Editing an antibody Fv against a UPF0033 domain-containing protein

The target was a UPF0033 domain-containing protein from Alphaproteobacteria.

Target sequence: MENTPNGLLDAQGLKCPLPVLRARKSIRSIEIGAMLTVLATDPAAPDDFKAFCDQAGHELISSKDVDGVITITLRRGR

Starting Fv (heavy chain H: and light chain L:, each numbered sequentially): VH: QVQLKESGPGLVAPSQSLSITCTVSGFSLSKEFFHWVRQPPGKGLEWLGVIIVDDIIVYNSALMSRVSISKDNSKSQVFLKMKSLQTDDTAMYYCARDLRIKGRPQINMAYWGQGTSVTVSS VL: QAVVTQESALTTSPGETVTLTCRSSTGAVTDADNVNWVQEKPDHLFTGLIGGRSSRAPGVPARFSGSLIGDKAALTITGAQTEDEAIYFCALLLGNQWVFGGGTKLTVL

Structure prediction before any mutation:
Amino acid sequence: MENTPNGLLDAQGLKCPLPVLRARKSIRSIEIGAMLTVLATDPAAPDDFKAFCDQAGHELISSKDVDGVITITLRRGR
Amino acid sequence: QVQLKESGPGLVAPSQSLSITCTVSGFSLSKEFFHWVRQPPGKGLEWLGVIIVDDIIVYNSALMSRVSISKDNSKSQVFLKMKSLQTDDTAMYYCARDLRIKGRPQINMAYWGQGTSVTVSS
Amino acid sequence: QAVVTQESALTTSPGETVTLTCRSSTGAVTDADNVNWVQEKPDHLFTGLIGGRSSRAPGVPARFSGSLIGDKAALTITGAQTEDEAIYFCALLLGNQWVFGGGTKLTVL
């Protein structure tokens, strides 16, 4: 409970569909209920990850663009 | 020039806690990514974690129950705390900063501090 | 547990081309993997050379290049110089965390 494992996927510089393809692989390496933090620079990434979470049964926690780096946090649902 | 300087206690008794401060000069920290890495004597490097935007932190999973990373933007400082130290936590401890390159993948851990030595001994 | 493997030591001569490799225990290193190369000089002087597999940090000489060779990441020094004598670490983002190789000690004689 205290330190839910966090995963990291650095997808900066990758274009659609690569960030989501890598996230599909990476999220399998964390436990259900744990969070994956994705770093992206493709402006399509927020929408792509919302669709990914909806279809794959994960939860999109947040998406924030800071100085051209989009930080997406999602929770593995299944 | 951007500089990173670690400062820590030097000597720590077993079972006690460690606090190390990385002071950053010549740059604002609010949007920068900072890693902590250690190197035990005669051994390779071990990544401890990274703090990124909005204080989001990703830890080395093997150590995450004992490690805490934080920062204070107003003081230009990044902190590493570890609890329940044992003799195998003896190491040089480093902070390192990513370098962002517009339009290209960033250089992770591009700039390193000089490191600070921590010895865990009774 | 993911392990990153590098040659423990290599020897070269000034003017020669030398290639250091970096292998992951979890599978092939591919074009989309995050690969970083870090140089350590005496005394504990660490500098990032290469990120994103092949991007050089500013100020890093053009003789340093990053690539893939087969299923491994590679750092090539084309025309090695005596000042390149150092320990070189690769780091791979594996299992959602950075994993360093054991480092390659490069001797330039």
């Amino acid at each position: 409970m205290e330190n839910t494992p966090n995963g990291l996927l650095d997808a900066q510089g990758l274009k659609c569909p690569l960030p989501v393809l890598r996230a599909r692989k990476s999220i399998r390496s964390i436990e259900i209920g744990a969070m994956l933090t994705v770093l992206a620079t493709d402006p399509a990434a927020p929408d792509d990850f919302k669709a990914f979470c909806d279809q794959a049964g994960h939860e999109l926690i947040s998406s924030k663009d800071v100085d051209g780096v989009i930080t997406i946090t999602l929770r593995r649902g299944r | 020039q951007v500089q990173l300087k670690e400062s820590g206690p030097g000597l720590v008794a077993p079972s006690q806690s460690l606090s190390i401060t990385c002071t950053v000069s010549g740059f604002s920290l609010s949007k920068e990514f900072f890693h902590w890495v250690r190197q035990p004597p005669g051994k390779g490097l071990e990544w401890l974690g990274v703090i990124i935007v909005d204080d989001i932190i990703v830890y080395n999973s093997a150590l995450m129950s004992r490690v805490s990373i934080s920062k204070d933007n107003s003081k230009s400082q990044v902190f590493l705390k570890m609890k329940s130290l044992q003799t195998d936590d003896t190491a040089m401890y480093y902070c390192a900063r990513d370098l962002r390159i517009k339009g290209r993948p960033q250089i992770n851990m591009a700039y390193w501090g000089q490191g600070t030595s921590v010895t865990v001994s009774s | 547990q993911a392990v990153v493997t590098q040659e423990s030591a290599l020897t070269t001569s000034p003017g020669e081309t030398v290639t250091l490799t970096c292998r992951s225990s979890t599978g092939a290193v591919t074009d989309a993997d995050n690969v970083n190369w870090v140089q350590e000089k005496p005394d504990h002087l660490f500098t990032g050379l290469i990120g994103g597999r092949s991007s050089r940090a500013p100020g890093v000489p053009a003789r340093f290049s990053g690539s893939l060779i087969g299923d491994k990441a590679a750092l090539t020094i084309t025309g090695a110089q005596t000042e390149d004598e150092a320990i070189y670490f690769c780091a791979l983002l594996l299992g959602n965390q950075w994993v360093f190789g054991g480092g390659t000690k490069l001797t330039v004689l």

All structures and binding effects described here were calculated rather than measured, and only experiments could confirm them.

Mutant 1. H:R100A came out behind the starting design, the initial baseline, in the prediction. This CDR-H3 arginine had rested against target D67, forming a salt bridge to its side chain and a hydrogen bond to its backbone. Alanine's methyl group can make neither bond, which may be why the mutant could not be placed reliably on the target.

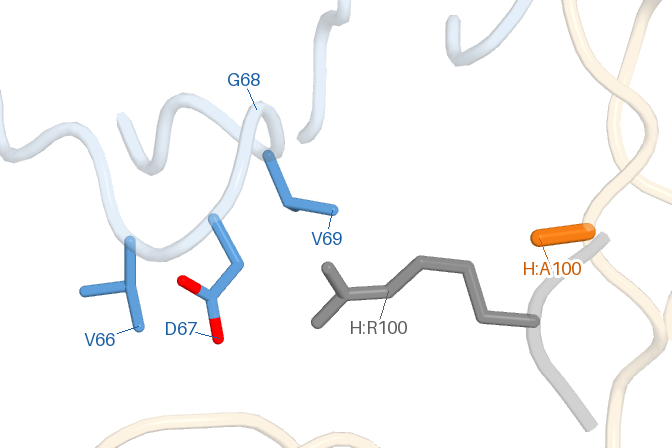
H:R100A near target V66, D67, G68 and V69, with the old side chain gray, the new one orange and target residues blue. Dashes in these pictures mark polar contacts in a single prediction; some don't hold up in repeat predictions, and the text doesn't count them.

Mutant 2. H:K31R with H:I56Y was disfavored by the calculation. H:K31 in CDR-H1 had leaned on target V66, while H:I56 in CDR-H2 had grazed target T37, T71 and T73. Both replacements were larger, so crowding was possible, but there was no trustworthy pose in which to check.

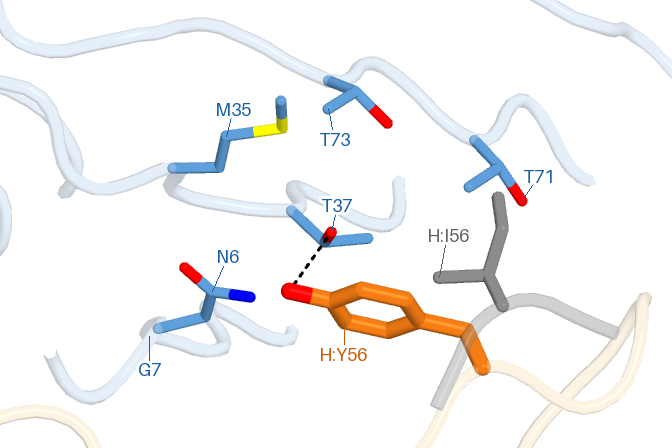
H:I56Y with target N6, G7, M35, T37, T71 and T73.

Mutant 3. With H:R100G and L:N96E, the modelled interface deteriorated. Glycine removed the side chain that had paired with target D67. L:N96 in CDR-L3 had lain against target G7 and hydrogen-bonded to S29 and the backbones of L8 and S26. A charged glutamate may have suited that uncharged site poorly, though the new contacts could not be determined.

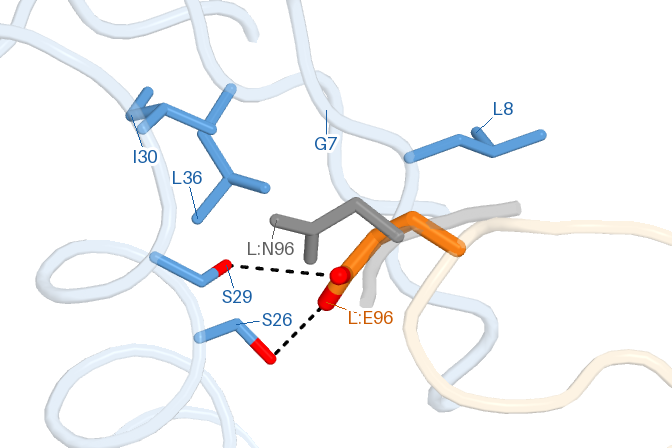
L:N96E with target G7, L8, S26, S29, I30 and L36.

Mutant 4. H:Q106N with L:N96H came out far ahead in the prediction and became the baseline. In CDR-H3, the shorter amide of H:N106 turned simple contact with target Q12 into a hydrogen bond. L:H96 still hydrogen-bonded to target L8, S26 and S29, and now nestled against S26 and I30 as well as G7. Histidine offers polar atoms on a flat ring, which plausibly suited this partly polar, partly greasy site. H:I56 also settled onto target T37. Neither edit was tested alone, so the credit could not be divided.

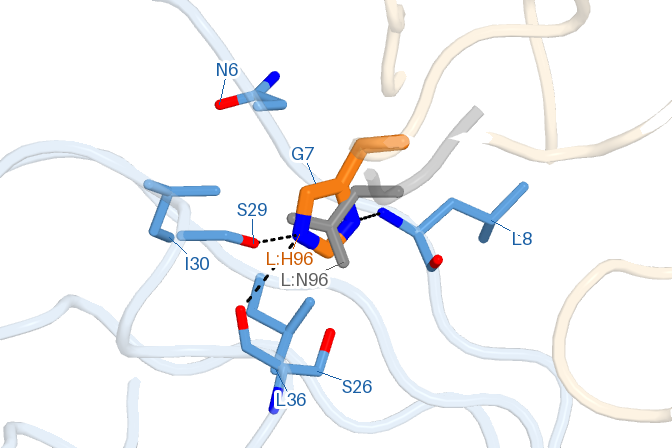
L:N96H with target N6, G7, L8, S26, S29, I30 and L36.

Mutant 5. L:D31N made the modelled interaction weaker. The CDR-L1 aspartate had formed a salt bridge with target R22, whereas asparagine only brushed target L14. The pose shifted, and H:I56 moved from target T37 to M35 and T73. Because aspartate and asparagine are nearly the same shape, the lost charge was the likeliest cause.

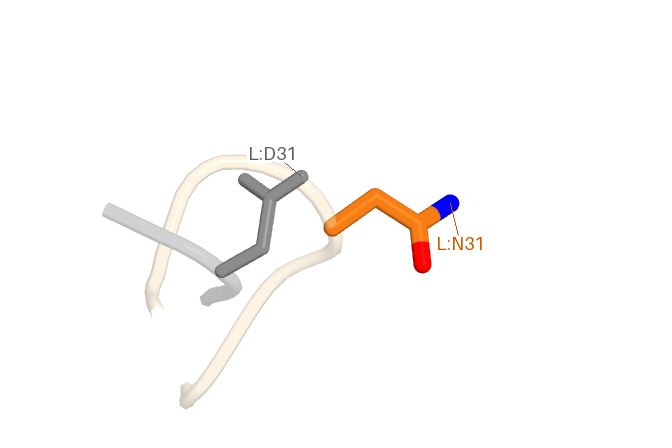
L:D31N, with the old binder overlaid on the new pose and no target residue near enough to draw.

Mutant 6. H:Y59E was far less likely to bind, by the model. Neither residue at this CDR-H2 position held a steady contact with the target, so direct contacts did not explain the result. The pose shifted and H:R100 lost its hydrogen bond to the backbone of target V66, suggesting that the tyrosine may have supported the binding loops indirectly.

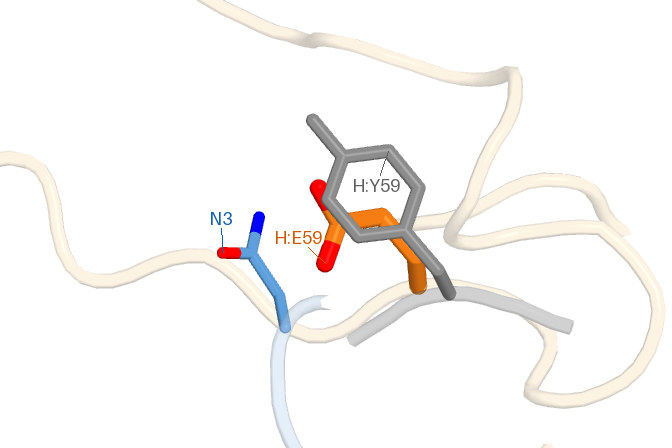
H:Y59E beside target N3.

Mutant 7. The calculation strongly disfavored H:R100G with L:R53V. H:R100 had held the backbone of target V66 and the charge of D67, while L:R53 in CDR-L2 had only skimmed target Q12 and L14. As with the other mutants lacking H:R100, no dependable pose emerged. That pattern implicated the heavy-chain arginine, although the light-chain edit may have contributed.

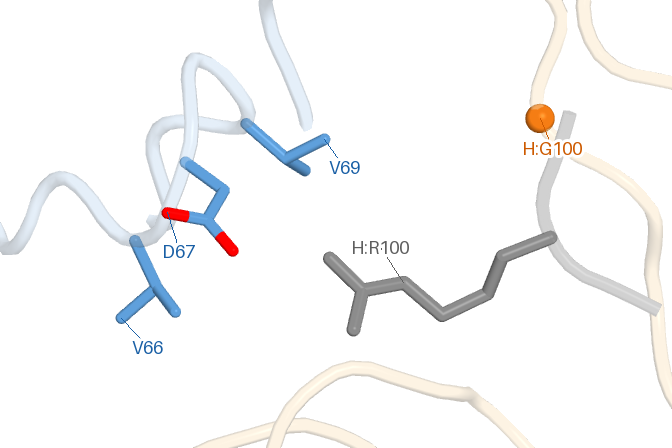
H:R100G with target V66, D67 and V69.

Mutant 8. H:K31R with H:I57Y fell behind the baseline in the prediction. H:K31 had contacted target V66 and D67, but arginine kept only D67. H:Y57 lacked the backbone hydrogen bond that isoleucine had made to target N6, and H:Y59 made one instead. L:H96 also lost its hold on target S26, so the disturbance reached beyond the edited loops.

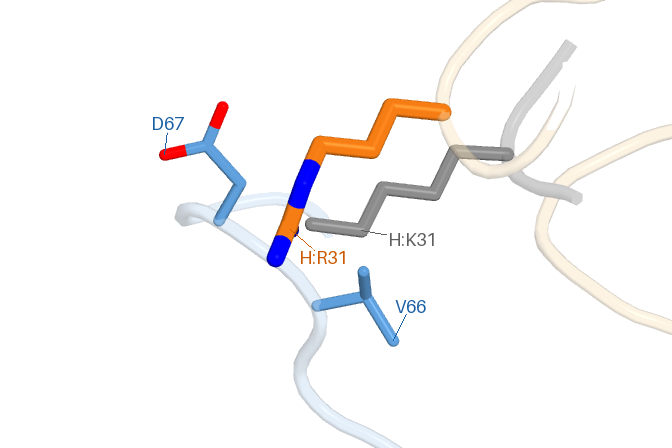
H:K31R with target V66 and D67.

Mutant 9. After H:V58G and H:G103N, the modelled interface deteriorated sharply. H:V58 had sat against target N6 and L8, and glycine left no side chain to do so. H:G103 had been in marginal contact with target Q12, G13 and T41, where asparagine may have lacked room. The pose was too uncertain to test either explanation.

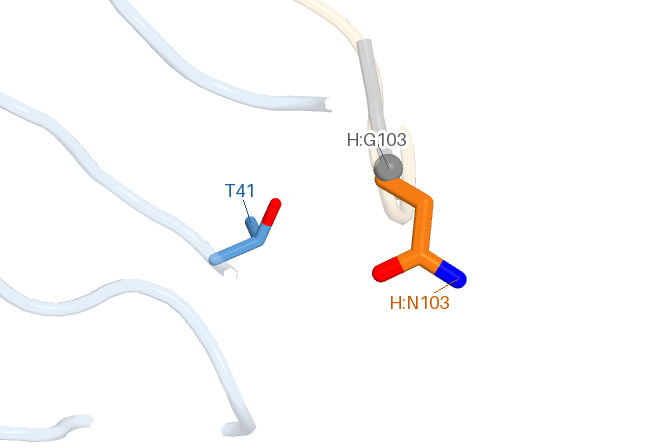
H:G103N beside target T41.

Mutant 10. H:Y59L with H:P105N made the modelled interaction much weaker. H:P105 had fitted against target D10 and Q12, while asparagine reached only Q12 and probably left CDR-H3 more flexible. H:L59, like the tyrosine, had no stable target contact. New contacts, including a salt bridge from L:D33 to target R22, did not compensate.

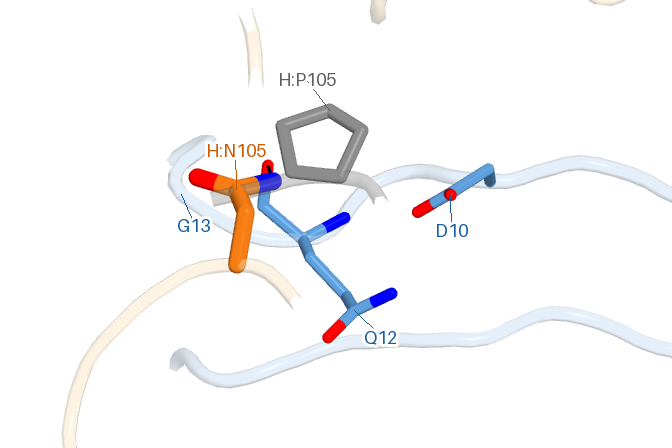
H:P105N with target D10, Q12 and G13.

Mutant 11. H:D54Y with L:L93Y came out far behind in the prediction. H:Y54 lay against target K64 and T71 without the aspartate's salt bridge to K64. L:Y93 pressed on target L8 and hydrogen-bonded to its backbone, where leucine had hardly made contact. Meanwhile, H:R100 lost its bonds to target V66 and D67, and H:P105 left target Q12. The bulky rings may have gained local contacts at the expense of CDR-H3.

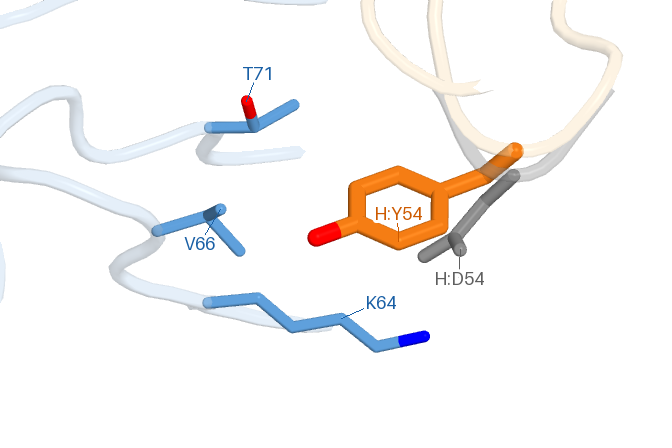
H:D54Y with target K64, V66 and T71.

Mutant 12. H:I101S and H:R104Q left the Fv much less likely to bind, by the model. Before and after, H:101 had no steady target contact and H:104 only grazed target Q12. L:H96 lost its hydrogen bond to the backbone of target S26, which hardly explained so large a drop. An effect on the shape or charge of CDR-H3 was possible.

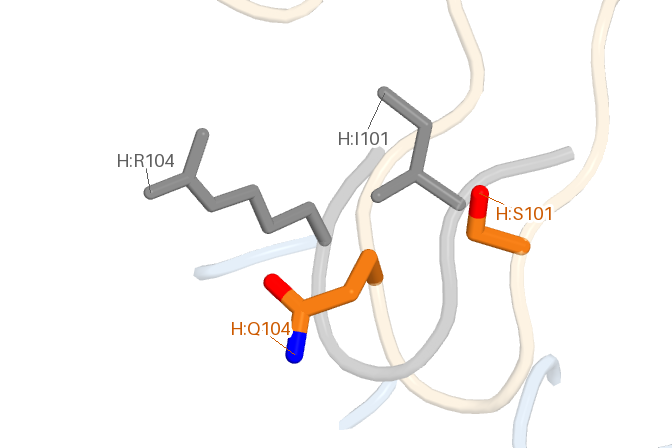
H:R104Q and H:I101S, with the old binder overlaid on the new pose and no target residue near enough to draw.

Mutant 13. H:K31D was disfavored by the calculation. Aspartate kept the lysine's contact with target V66 but lost D67, plausibly because the negative charges repelled each other. The pose shifted, and the hydrogen bond from H:R100 to the backbone of target V66 disappeared.

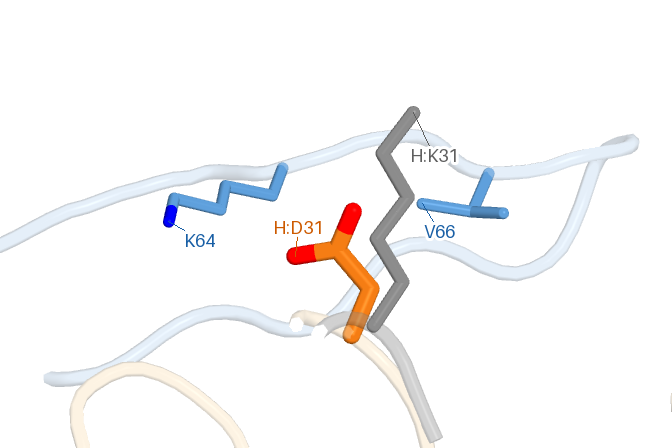
H:K31D with target K64 and V66, the old binder overlaid on the new pose.

Mutant 14. With L:L93I, the modelled interface improved greatly, and this mutant became the baseline. Leucine had scarcely reached target L8, whereas isoleucine packed against it. The two are the same size, so branching closer to the backbone probably gave a better hydrophobic fit. The gain came despite losing the salt bridge from H:R100 to target D67 and the hydrogen bond from L:H96 to target S26, so neither bond appeared indispensable.

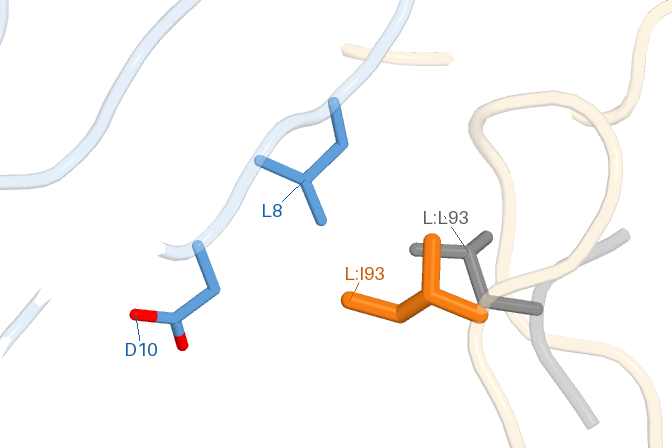
L:L93I with target L8 and D10.

Mutant 15. H:F33I with L:N34F was heavily disfavored by the calculation. H:F33 in CDR-H1 had rested on target L39, and L:N34 in CDR-L1 had hydrogen-bonded to target D10. No reliable pose was found, but the edits removed a broad aromatic face from a hydrophobic contact and took a polar partner from a carboxylate. Either could have hurt.

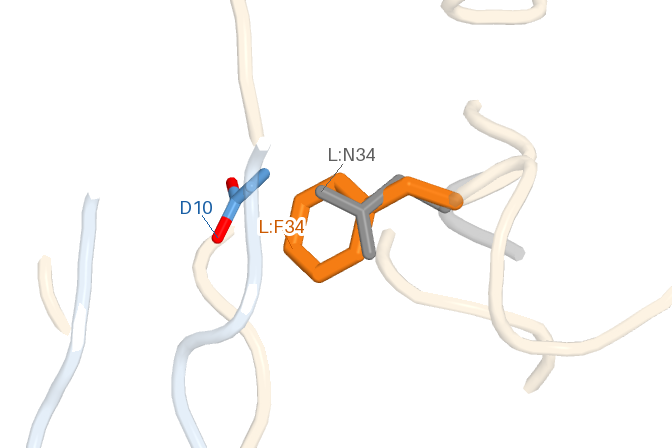
L:N34F beside target D10, with the mutant overlaid on the earlier design's pose.

Mutant 16. The modelled interaction got much weaker with H:I52H and H:R104L. H:I52 had lightly touched target T37, L39 and T71, and histidine now contacted and hydrogen-bonded to T37. H:104 exchanged faint contacts with target Q12 and T41 for one with V69. However, H:K31 lost its salt bridge to target D67 and H:V53 came off target V66, losses that may have outweighed the new bond.

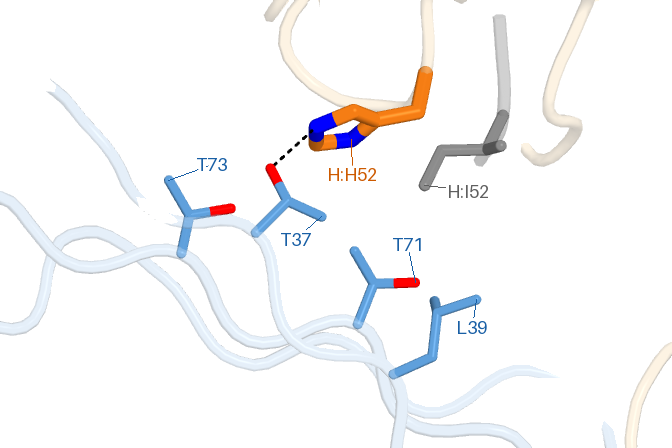
H:I52H with target T37, L39, T71 and T73.

Mutant 17. H:D54E with H:I56V was favored by the calculation and became the baseline. Glutamate gave up the salt bridge to target K64 and had no steady contact, while the smaller valine stayed against target T37. H:K31 lost its salt bridge to target D67, but H:I52 closed onto target V66 and T71, and H:F33 onto target V69. Closer packing by these neighbors probably explained the gain, though neither edit was isolated.

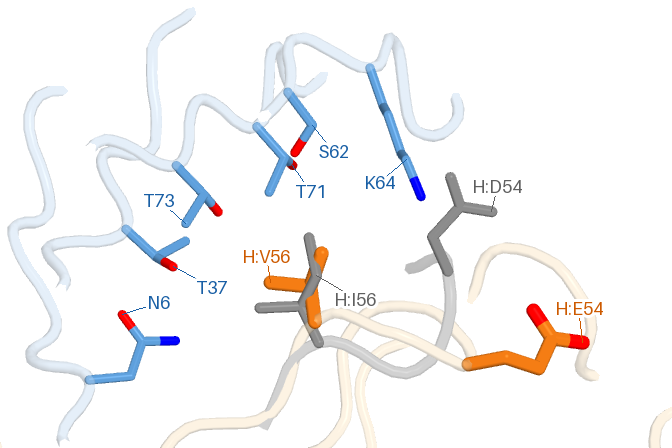
H:I56V and H:D54E with target N6, T37, S62, K64, T71 and T73.

Mutant 18. H:D55W with L:A32E came out behind in the prediction. Tryptophan lay against target K64 but could not reproduce the aspartate's salt bridge. L:E32 kept the backbone hydrogen bond to target R22 and added packing there, without forming a salt bridge. The lost charge pair, or the departure of H:I52 from target V66, may have accounted for the decline.

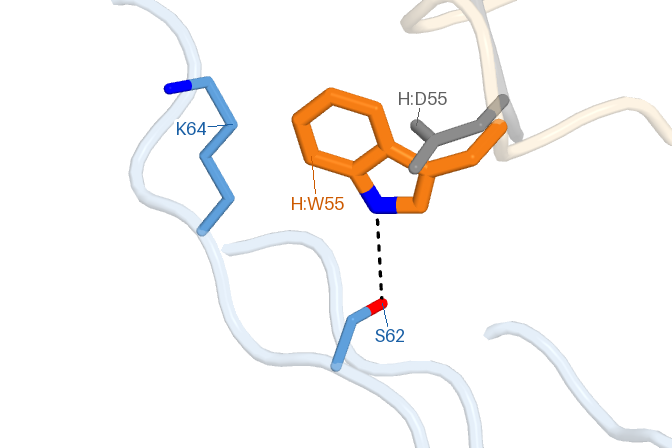
H:D55W with target S62 and K64.

The best design was mutant 17, which carried H:D54E, H:I56V, H:Q106N, L:L93I and L:N96H. It came out far ahead of the start in the prediction, with a confidently modelled interface.

Final sequence: VH: QVQLKESGPGLVAPSQSLSITCTVSGFSLSKEFFHWVRQPPGKGLEWLGVIIVEDVIVYNSALMSRVSISKDNSKSQVFLKMKSLQTDDTAMYYCARDLRIKGRPNINMAYWGQGTSVTVSS VL: QAVVTQESALTTSPGETVTLTCRSSTGAVTDADNVNWVQEKPDHLFTGLIGGRSSRAPGVPARFSGSLIGDKAALTITGAQTEDEAIYFCALILGHQWVFGGGTKLTVL

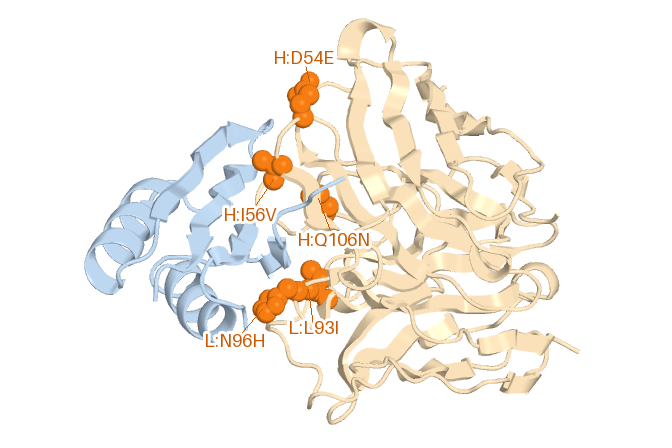
The whole final complex, with the target pale blue, the binder pale orange and side chains that differ from the start as orange spheres.

Against this target, the predictions favored a close fit by CDR-L3 around target L8. The clearest evidence was for isoleucine at L:93, supported by a ring that could both pack and hydrogen-bond at L:96, where histidine arrived together with H:N106. Across target T37, L39, V66, V69 and T71, they favored aromatic H:F33 and the compact hydrophobic residues H:I52, H:V53 and H:V56.

Around those patches, the predictions favored complementary polar groups: basic H:R100 and H:K31 near target D67, acidic H:D55 near target K64, acidic L:D31 toward target R22, and the amide of L:N34 at target D10. They disfavored removing H:R100, reversing the charge at H:31, and every combination that put a new aromatic ring into CDR-H2. Mutants replacing H:Y59, or H:I101 with H:R104, also fared much worse despite little direct contact. A new local bond was a poor guide by itself, since it could come at the cost of the fit elsewhere.